User: A proline sits in a loop just past a methionine-rich helix of the bacterial nucleoid-associated protein COB76_02835. That is my target, and the binder is an antibody Fv.

Target: MDMAKMMQQAKVMQDKMQAMQAELANVEVTGQSGGGMVSVTMTCKGDMKNVTIAPEVMDPTDPDMVGDLVVAACNDAKSKADETLSERTKEMMSSMGLPSDIQLPM

Starting binder: VH: QVQLQETGGGLVQPGASMKLSCKASGFTSTDEFPYWVRQRPGQGLEWVAWIQTVLDSTDYNDKVKGRATITRDTSSNTAYLQMSSLTSEDTAVYYCARYYLDDTYWGQGTTVTVSS VL: DIVLTQTPLTLPVSPGQRATISCRASQSLLFLGVNLLQWYQQKPGQPPKLLVYWASKLASGVPARFSGSGSGTDFTLTIHPVEPEDFATYFCQQFDPGTITFGGGTKLEIK

This is the structural model for those sequences.
């Protein structure tokens, strides 16, 4: 494989990664805690879009409970966002005939 | 369930052309990596061609380069192998395969016999 | 071009014994930390069946008696214990971005 072809493949790979990242900026995931009583929506890029909190968990005598549930819902949403990015990355590697878990030097 | 089905095999005369089809079903993505492998009677496995679906780039075994063309049709989820100037050396079972997420899926094969 | 050389060409074993099949590549198959080598089983009249991918990872549904090892240019498929259904031909395959090559095969035969 000559050097020019290797450089072109690297550029195409970078362009495809950038396009995937741009698409993921608009894909939303939802994390939940408390059996769904707290729900957080964010993009796969990590931009928070919405938090909903059921009235049943809004107890002014125990504000730490609500905070804990929001943290849990955010972490759940982040986990789903990370999983979505991982899956899309593996599919891109697969379409180029590469191992799904390969680490590109970029 | 993932299934691959080859069609287009049969008896052909030397110097003729053939076109094999591989229809896929059960995949949730069009980002598979199609390729063809053949096996001559009593012999081992020999790759024939692949197509990289993201870039539509192709490559071929040296034995078929210049007379083989691999293509795909995403709307029908079908890959094709077209070969010309067939000789008895091309007599084989032709398998289609698809690589996806570290797995490889195979069809049952279609037999091409090139007889004089 | 990468050449894969399998040894032995024919391997007689009895059920319950260990079978060891070697595949040697003319060039290193290590690409960005991954060995681009697979092992296939093939029985007459059937398509190849993937056993091991990326040198050492078992494909879904493959019994634990199969294992792959090796790195770079030297790879091994081990079957222990050999079962009656394991008598078949085994191929190694390199699968890198530029080429696909198969070894010549090893026929596992009942002794």
């Amino acid at each position: 494989m000559d050097m020019a072809k290797m450089m072109q493949q690297a550029k195409v790979m970078q362009d495809k990664m950038q396009a995937m990242q741009a698409e993921l900026a608009n894909v939303e995931v939802t994390g939940q805690s408390g059996g769904g009583m707290v729900s957080v929506t964010m993009t796969c890029k990590g931009d928070m879009k919405n938090v909903t909190i059921a009235p049943e968990v809004m107890d002014p005598t125990d504000p730490d409970m609500v905070g804990d549930l929001v943290v849990a819902a955010c972490n759940d949403a982040k986990s789903k966002a990370d999983e979505t990015l991982s899956e899309r990355t593996k599919e891109m590697m697969s379409s180029m005939g590469l191992p799904s878990d390969i680490q590109l030097p970029m | 369930q993932v299934q691959l089905q080859e069609t287009g095999g049969g008896l052909v005369q030397p110097g003729a052309s053939m076109k094999l089809s591989c229809k896929a079903s059960g995949f949730t993505s069009t980002d598979e990596f199609p390729y063809w492998v053949r096996q001559r009677p009593g012999q081992g496995l020999e790759w024939v061609a692949w197509i990289q679906t993201v870039l539509d780039s192709t490559d071929y075994n040296d034995k078929v380069k210049g007379r083989a063309t691999i293509t795909r049709d995403t709307s029908s989820n079908t890959a094709y192998l077209q070969m010309s100037s067939l000789t008895s050396e091309d007599t084989a079972v032709y398998y289609c395969a698809r690589y996806y997420l570290d797995d490889t899926y195979w069809g049952q094969g279609t037999t091409v016999t090139v007889s004089s | 071009d990468i050449v894969l050389t399998q040894t032995p060409l024919t391997l007689p074993v009895s059920p319950g014994q260990r079978a060891t099949i070697s595949c040697r590549a003319s060039q290193s198959l290590l690409f960005l930390g991954v060995n681009l080598l697979q092992w296939y089983q093939q029985k007459p009249g059937q398509p190849p069946k993937l056993l091991v991918y990326w040198a050492s990872k078992l494909a879904s549904g493959v019994p634990a008696r199969f294992s792959g090892s090796g790195s770079g240019t030297d790879f091994t498929l081990t079957i222990h214990p050999v079962e009656p259904e394991d008598f078949a031909t085994y191929f190694c395959q390199q699968f890198d971005p530029g080429t696909i090559t198969f070894g010549g095969g090893t026929k596992l035969e009942i002794k």

Binder residues carry HC or LC for heavy or light chain, other residues are the target's, and numbering is sequential along each chain. What is the evidence here?

Model: All structures and binding effects are computed predictions, with no laboratory measurement behind them. Each candidate is compared with the best design so far.

User: HC Tyr99 lies against Ser94, Gly97 and Leu98 and hydrogen-bonds to the Leu98 backbone. Summarise the consequence of HC tyrosine 99 to lysine.

Model: Reduced binding is predicted, with no reliable pose. A flexible, charged chain probably cannot replace a flat ring against this uncharged stretch.

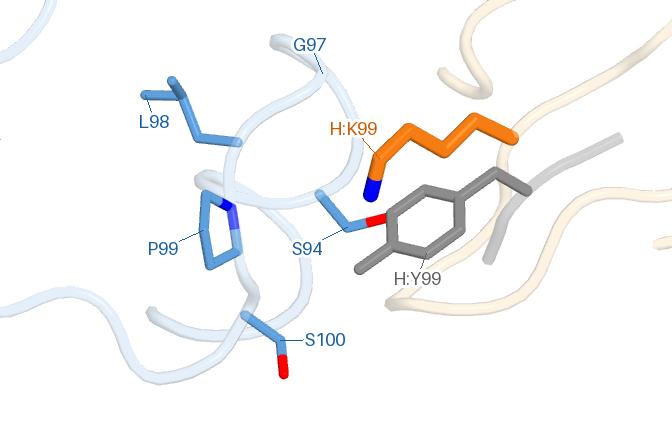
HC tyrosine 99 to lysine near Ser94, Gly97 and Leu98, with the old side chain gray, the new one orange and the target blue. Each close-up shows one of several predicted models, with close polar atoms joined by dashes; only those that persist from model to model count as bonds in the text.

User: HC Asp31 sits near the like-charged Glu91, while LC Thr99 has no steady contact. What is the expected effect of HC aspartate 31 to serine with LC threonine 99 to serine?

Model: They are expected to enhance binding, and both are kept. HC Ser31 hydrogen-bonds to Glu91 and, through its backbone, to Ser94 and Ser95. LC Ser99 still has no steady partner. Relief of charge repulsion is the likely reason, though neither edit is isolated.

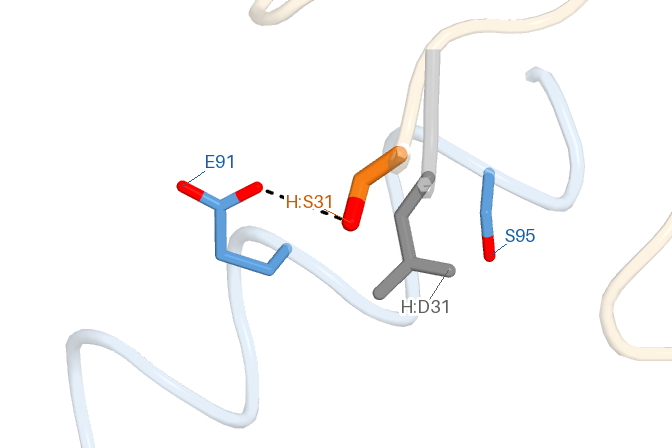
HC aspartate 31 to serine beside Glu91 and Ser95.

User: HC Val54 touches Ser95 and Met96, its backbone bonding to Lys16. LC Leu32 touches Ile102, Leu104 and Pro105. Suppose we introduce HC valine 54 to alanine and LC leucine 32 to serine?

Model: Predicted binding changes little, so neither is kept. HC Ala54 retains the same contacts, and LC Ser32 only Ile102, suggesting that the target's tip contributes little.

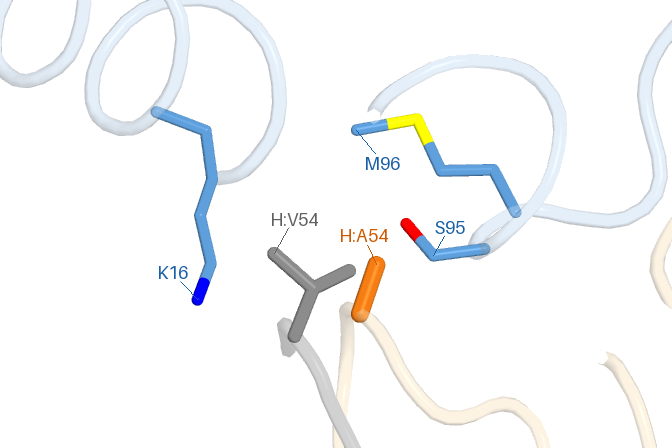
HC valine 54 to alanine beside Lys16, Ser95 and Met96.

User: HC Gln52 rests on Met96 and hydrogen-bonds to its backbone, and LC Phe95 covers Gly97. Summarise HC glutamine 52 to tyrosine with LC phenylalanine 95 to glutamine.

Model: Greatly reduced binding is predicted, and no dependable pose emerges. Tyrosine may be too bulky to keep that bond, or Gly97 may need a flat face over it.

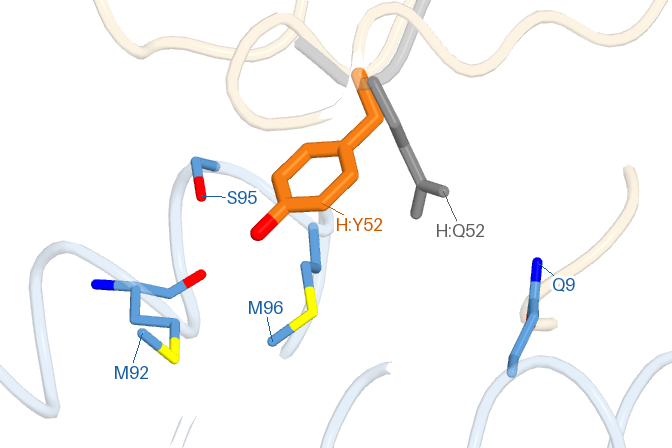
HC glutamine 52 to tyrosine near Gln9 and Met96, overlaid on the earlier pose.

User: HC Leu55 touches Lys16 and Met96, and HC Asp102 hydrogen-bonds to the Ser100 side chain and backbone. What is expected from HC leucine 55 to tyrosine with HC aspartate 102 to serine?

Model: They are expected to diminish binding sharply, leaving the placement uncertain. Serine may be unable to reproduce the carboxylate's bonds, though the larger ring could also interfere.

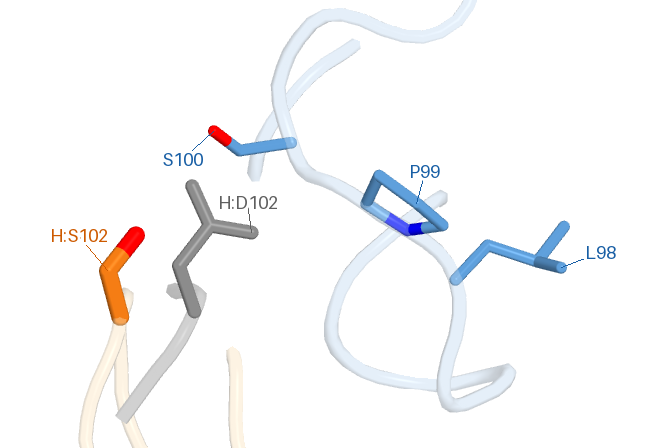
HC aspartate 102 to serine near Pro99 and Ser100, overlaid on the earlier pose.

User: HC Ser31 bonds to Glu91, HC Gln52 to Met96, and HC Leu55 touches Lys16 and Met96. Suppose we make HC serine 31 to aspartate, HC glutamine 52 to proline and HC leucine 55 to asparagine?

Model: Binding would probably weaken, and the modelled pose changes. HC Asp31 now meets Lys5, HC Pro52 meets Lys11, and HC Asn55 hydrogen-bonds to Asp15. Renewed repulsion and the lost glutamine bond may both disfavor the earlier site.

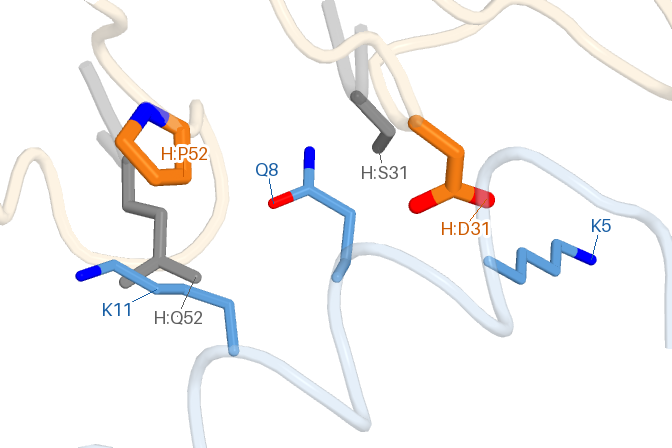
HC serine 31 to aspartate and HC glutamine 52 to proline near Lys5 and Lys11, with the old binder overlaid on the new pose.

User: HC Leu101 touches Lys90 and Ser94, its backbone bonding to the latter, and HC Ser31 bonds to Glu91. Summarise HC serine 31 to lysine with HC leucine 101 to methionine.

Model: Essentially unaltered binding is predicted, and neither is kept. HC Lys31 only grazes Glu91, Ser94 and Ser95, while HC Met101 keeps leucine's contacts and adds Glu91 and Ser100. A gain may offset a loss, or avoiding negative charge may matter more than serine's bonds.

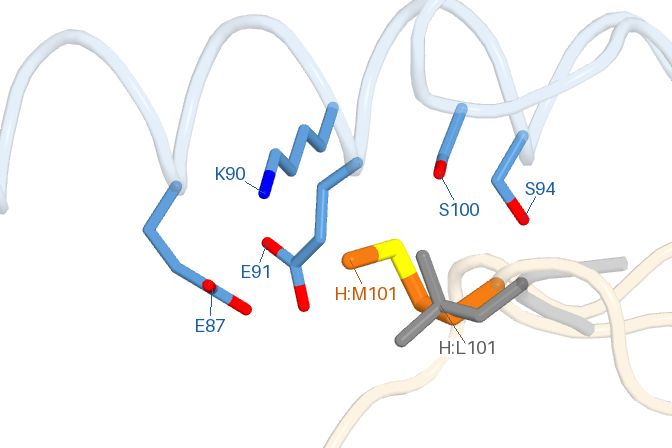
HC leucine 101 to methionine near Lys90, Glu91, Ser94 and Ser100.

User: From the same serine and leucine contacts, what is expected of HC serine 31 to histidine with HC leucine 101 to tyrosine?

Model: They are expected to diminish binding greatly, with no trustworthy pose. Rigid rings may crowd the helix where flexible chains can bend away.

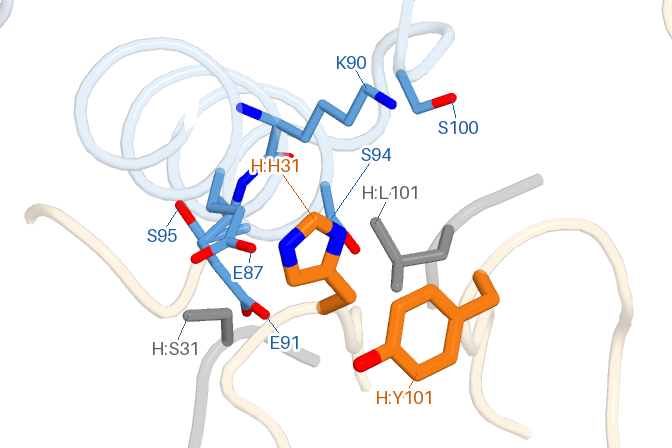
HC serine 31 to histidine and HC leucine 101 to tyrosine near Lys90, Glu91 and Ser94, overlaid on the earlier pose.

User: HC Glu32 grazes Ser95, HC Tyr100 hydrogen-bonds to Glu91, and LC Trp54 lies on Pro99. Suppose we make HC glutamate 32 to leucine, HC tyrosine 100 to asparagine and LC tryptophan 54 to tyrosine?

Model: Predicted binding weakens considerably, without a settled pose. Asparagine may fall short of Glu91, and a smaller ring may cover Pro99 less well, but the effects cannot be separated.

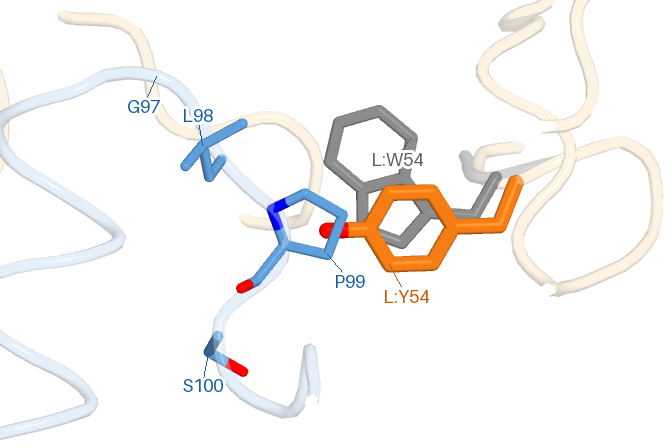
LC tryptophan 54 to tyrosine near Pro99, overlaid on the earlier pose.

User: HC Phe33 touches Met96 and Gly97, HC Leu55 touches Lys16 and Met96, and LC Lys57 forms a salt bridge with Asp101. Summarise HC phenylalanine 33 to leucine, HC leucine 55 to asparagine and LC lysine 57 to asparagine.

Model: Enhanced binding is predicted, and all three carry forward. HC Leu33 keeps Met96, HC Asn55 brushes Val12, and the salt bridge disappears. Elsewhere, HC Val54 gains a backbone bond with Ser95, HC Tyr100 reaches Ser94 and LC Pro97 reaches Gln9, while HC Ser31 loses its Ser94 bond and HC Gln52 its packing on Met96. The helix may settle better, but the contacts give no clear explanation.

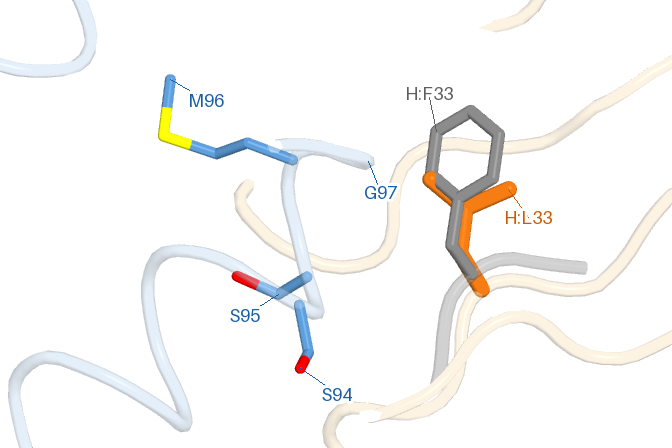
HC phenylalanine 33 to leucine beside Met96 and Gly97.

User: HC Ser29 hydrogen-bonds to Glu91, HC Thr53 pairs backbones with Ser95, and HC Tyr99 holds Ser94, Gly97 and Leu98. What is expected from HC serine 29 to asparagine, HC threonine 53 to serine and HC tyrosine 99 to asparagine?

Model: They are expected to diminish binding strongly, and no convincing pose forms. Losing the tyrosine is a plausible cause, given the lysine result, though the others may contribute.

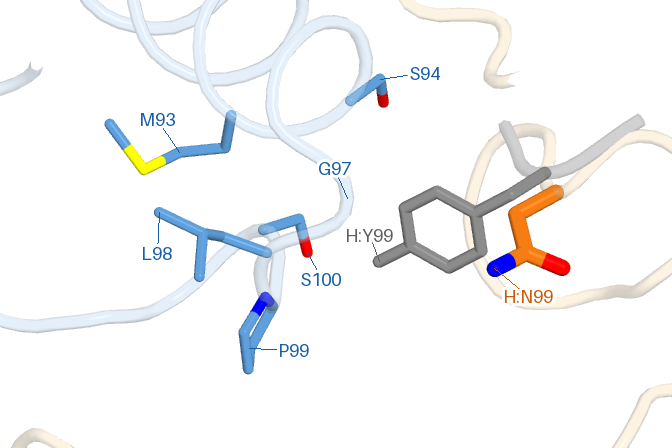
HC tyrosine 99 to asparagine near Ser94, Gly97 and Leu98, overlaid on the earlier pose.

User: HC Gln52 bonds to Gln9 and Met96, HC Val54 touches Lys16, Ser95 and Met96, and HC Asp102 bonds to Ser100. Suppose we make HC glutamine 52 to tyrosine, HC valine 54 to glycine and HC aspartate 102 to threonine?

Model: Binding would probably weaken a great deal, with the pose unresolved. Two hydrogen-bonding side chains go at once, and glycine may loosen the loop.

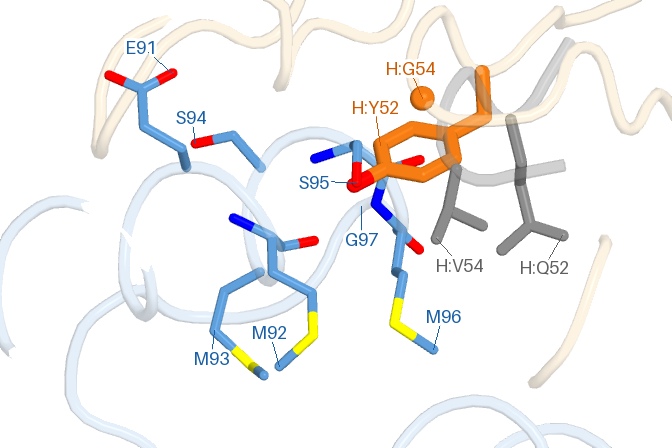
HC glutamine 52 to tyrosine and HC valine 54 to glycine near Ser95 and Met96, overlaid on the earlier pose.

User: LC Asp96 touches Met1. Summarise LC aspartate 96 to glycine.

Model: Enhanced binding is predicted, making this the best design so far. LC Gly96 only skims Gly97, but HC Trp50 now rests on that residue. Removing a charged side chain may let the target's loop seat more snugly.

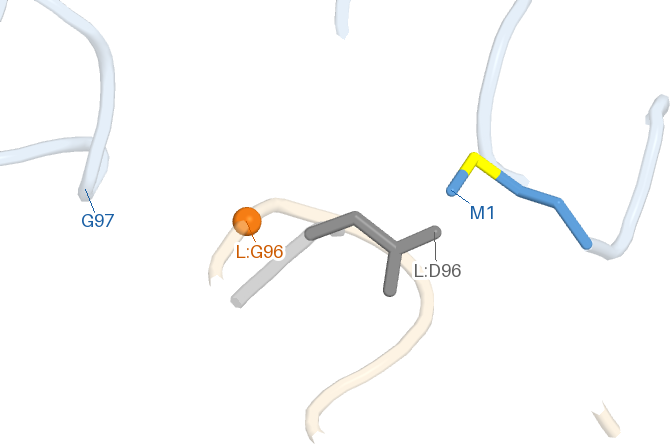
LC aspartate 96 to glycine near Met1 and Gly97.

User: HC Ser31 bonds to Glu91 and Ser95, and HC Tyr99 to the Leu98 backbone. What is expected from HC serine 31 to alanine with HC tyrosine 99 to histidine?

Model: They are expected to diminish binding severely, with no reliable placement. Both hydroxyls vanish, and histidine probably lacks tyrosine's reach.

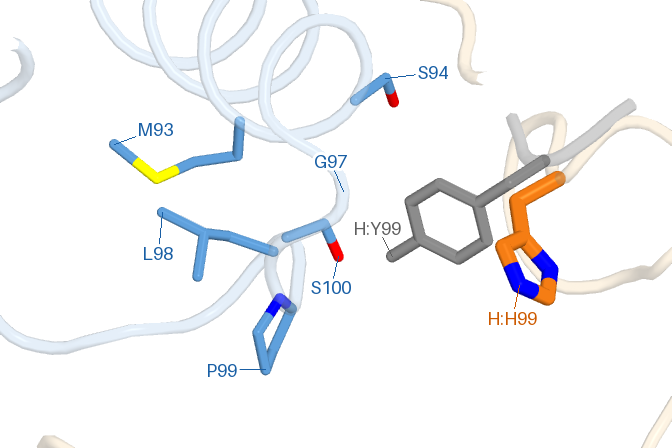
HC tyrosine 99 to histidine near Ser94, Gly97 and Leu98, overlaid on the earlier pose.

User: HC Thr53 and HC Val54 both pair backbones with Ser95, and LC Leu32 touches Ile102. Suppose we make HC threonine 53 to leucine, HC valine 54 to tryptophan and LC leucine 32 to methionine?

Model: Predicted binding falls steeply, and the pose is uncertain. Added bulk may push the paired backbones apart.

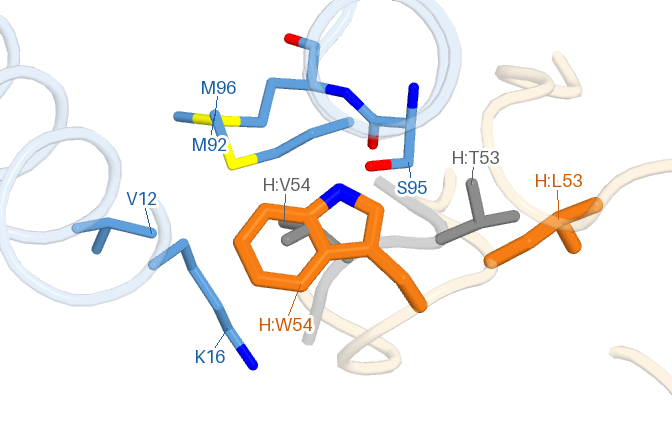
HC threonine 53 to leucine and HC valine 54 to tryptophan near Lys16, Ser95 and Met96, overlaid on the earlier pose.

User: LC Phe31 touches Met6, Leu98 and Ile102, and LC Val34 touches Pro99. Summarise LC phenylalanine 31 to glycine with LC valine 34 to arginine.

Model: Much reduced binding is predicted, without a credible pose. Stripping away a ring and adding a charge probably spoils this hydrophobic patch.

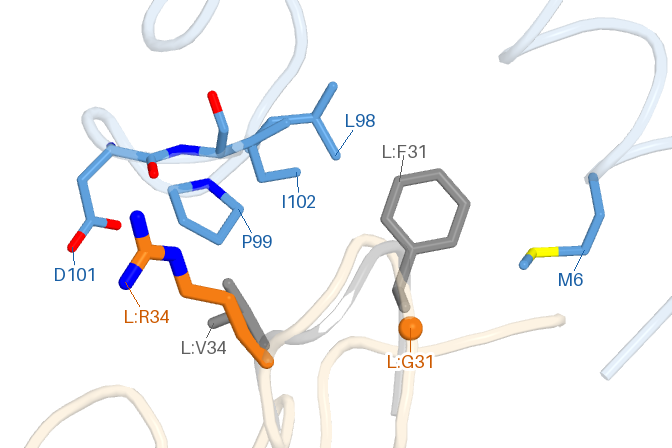
LC phenylalanine 31 to glycine and LC valine 34 to arginine near Met6, Leu98, Pro99 and Ile102, overlaid on the earlier pose.

User: HC Tyr99 still lies on Ser94, Gly97 and Leu98, bonding to the Leu98 backbone. What is expected from HC tyrosine 99 to phenylalanine?

Model: It is expected to diminish binding greatly, leaving no dependable pose. Only the hydroxyl is removed, so its hydrogen bond appears crucial, consistent with every other replacement here.

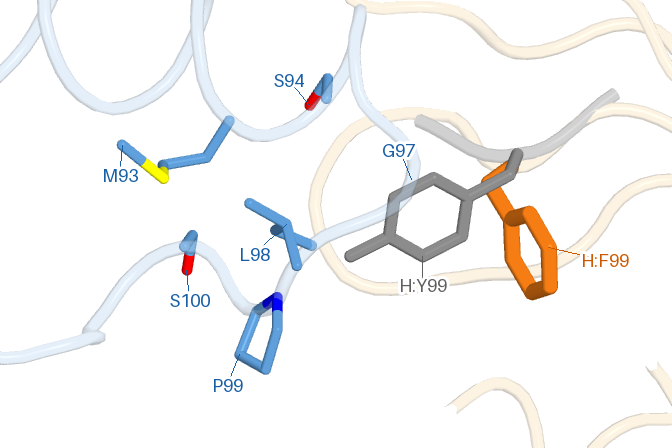
HC tyrosine 99 to phenylalanine near Ser94, Gly97 and Leu98, overlaid on the earlier pose.

User: Which design is best overall?

Model: The one carrying HC Ser31, HC Leu33, HC Asn55, LC Asn57, LC Gly96 and LC Ser99. Its predicted binding is far better than the starting binder's, with moderate confidence in the interface.

Its sequence: VH: QVQLQETGGGLVQPGASMKLSCKASGFTSTSELPYWVRQRPGQGLEWVAWIQTVNDSTDYNDKVKGRATITRDTSSNTAYLQMSSLTSEDTAVYYCARYYLDDTYWGQGTTVTVSS VL: DIVLTQTPLTLPVSPGQRATISCRASQSLLFLGVNLLQWYQQKPGQPPKLLVYWASNLASGVPARFSGSGSGTDFTLTIHPVEPEDFATYFCQQFGPGSITFGGGTKLEIK

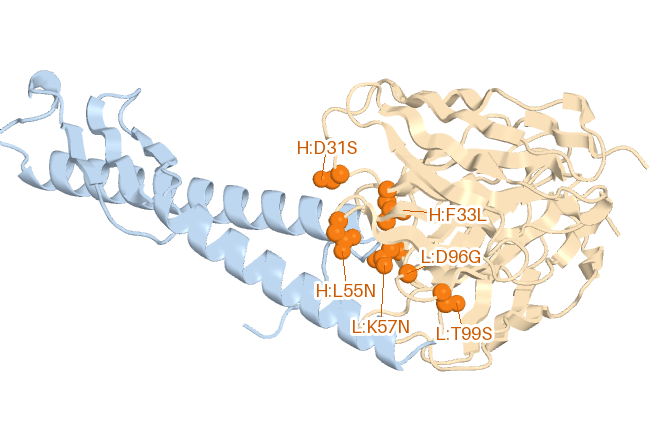
The final complex, with the target pale blue, the binder pale orange and changed side chains as orange spheres.

User: What does this target want from a binder?

Model: The predictions favor gripping the helix end and loop from Glu91 to Ile102. The clearest requirement is HC Tyr99, hydroxyl included, bonding to the Leu98 backbone. Glycine is also favored over aspartate at LC 96.

The rest is inferred from combined edits. Glu91 suits hydroxyls from HC Ser29, HC Ser31 and HC Tyr100. HC Gln52 and HC Asp102 supply hydrogen bonds to Met96 and Ser100, while compact residues at HC 53 and HC 54 let their backbones meet Ser95. LC Phe31, LC Val34, LC Trp54 and LC Phe95 give hydrophobic cover to the loop around Pro99, and the salt bridge to Asp101 appears dispensable.

The predictions argue against negative charge beside Glu91, new bulky rings against the helix, and loss of the nonpolar surface around Leu98 and Pro99.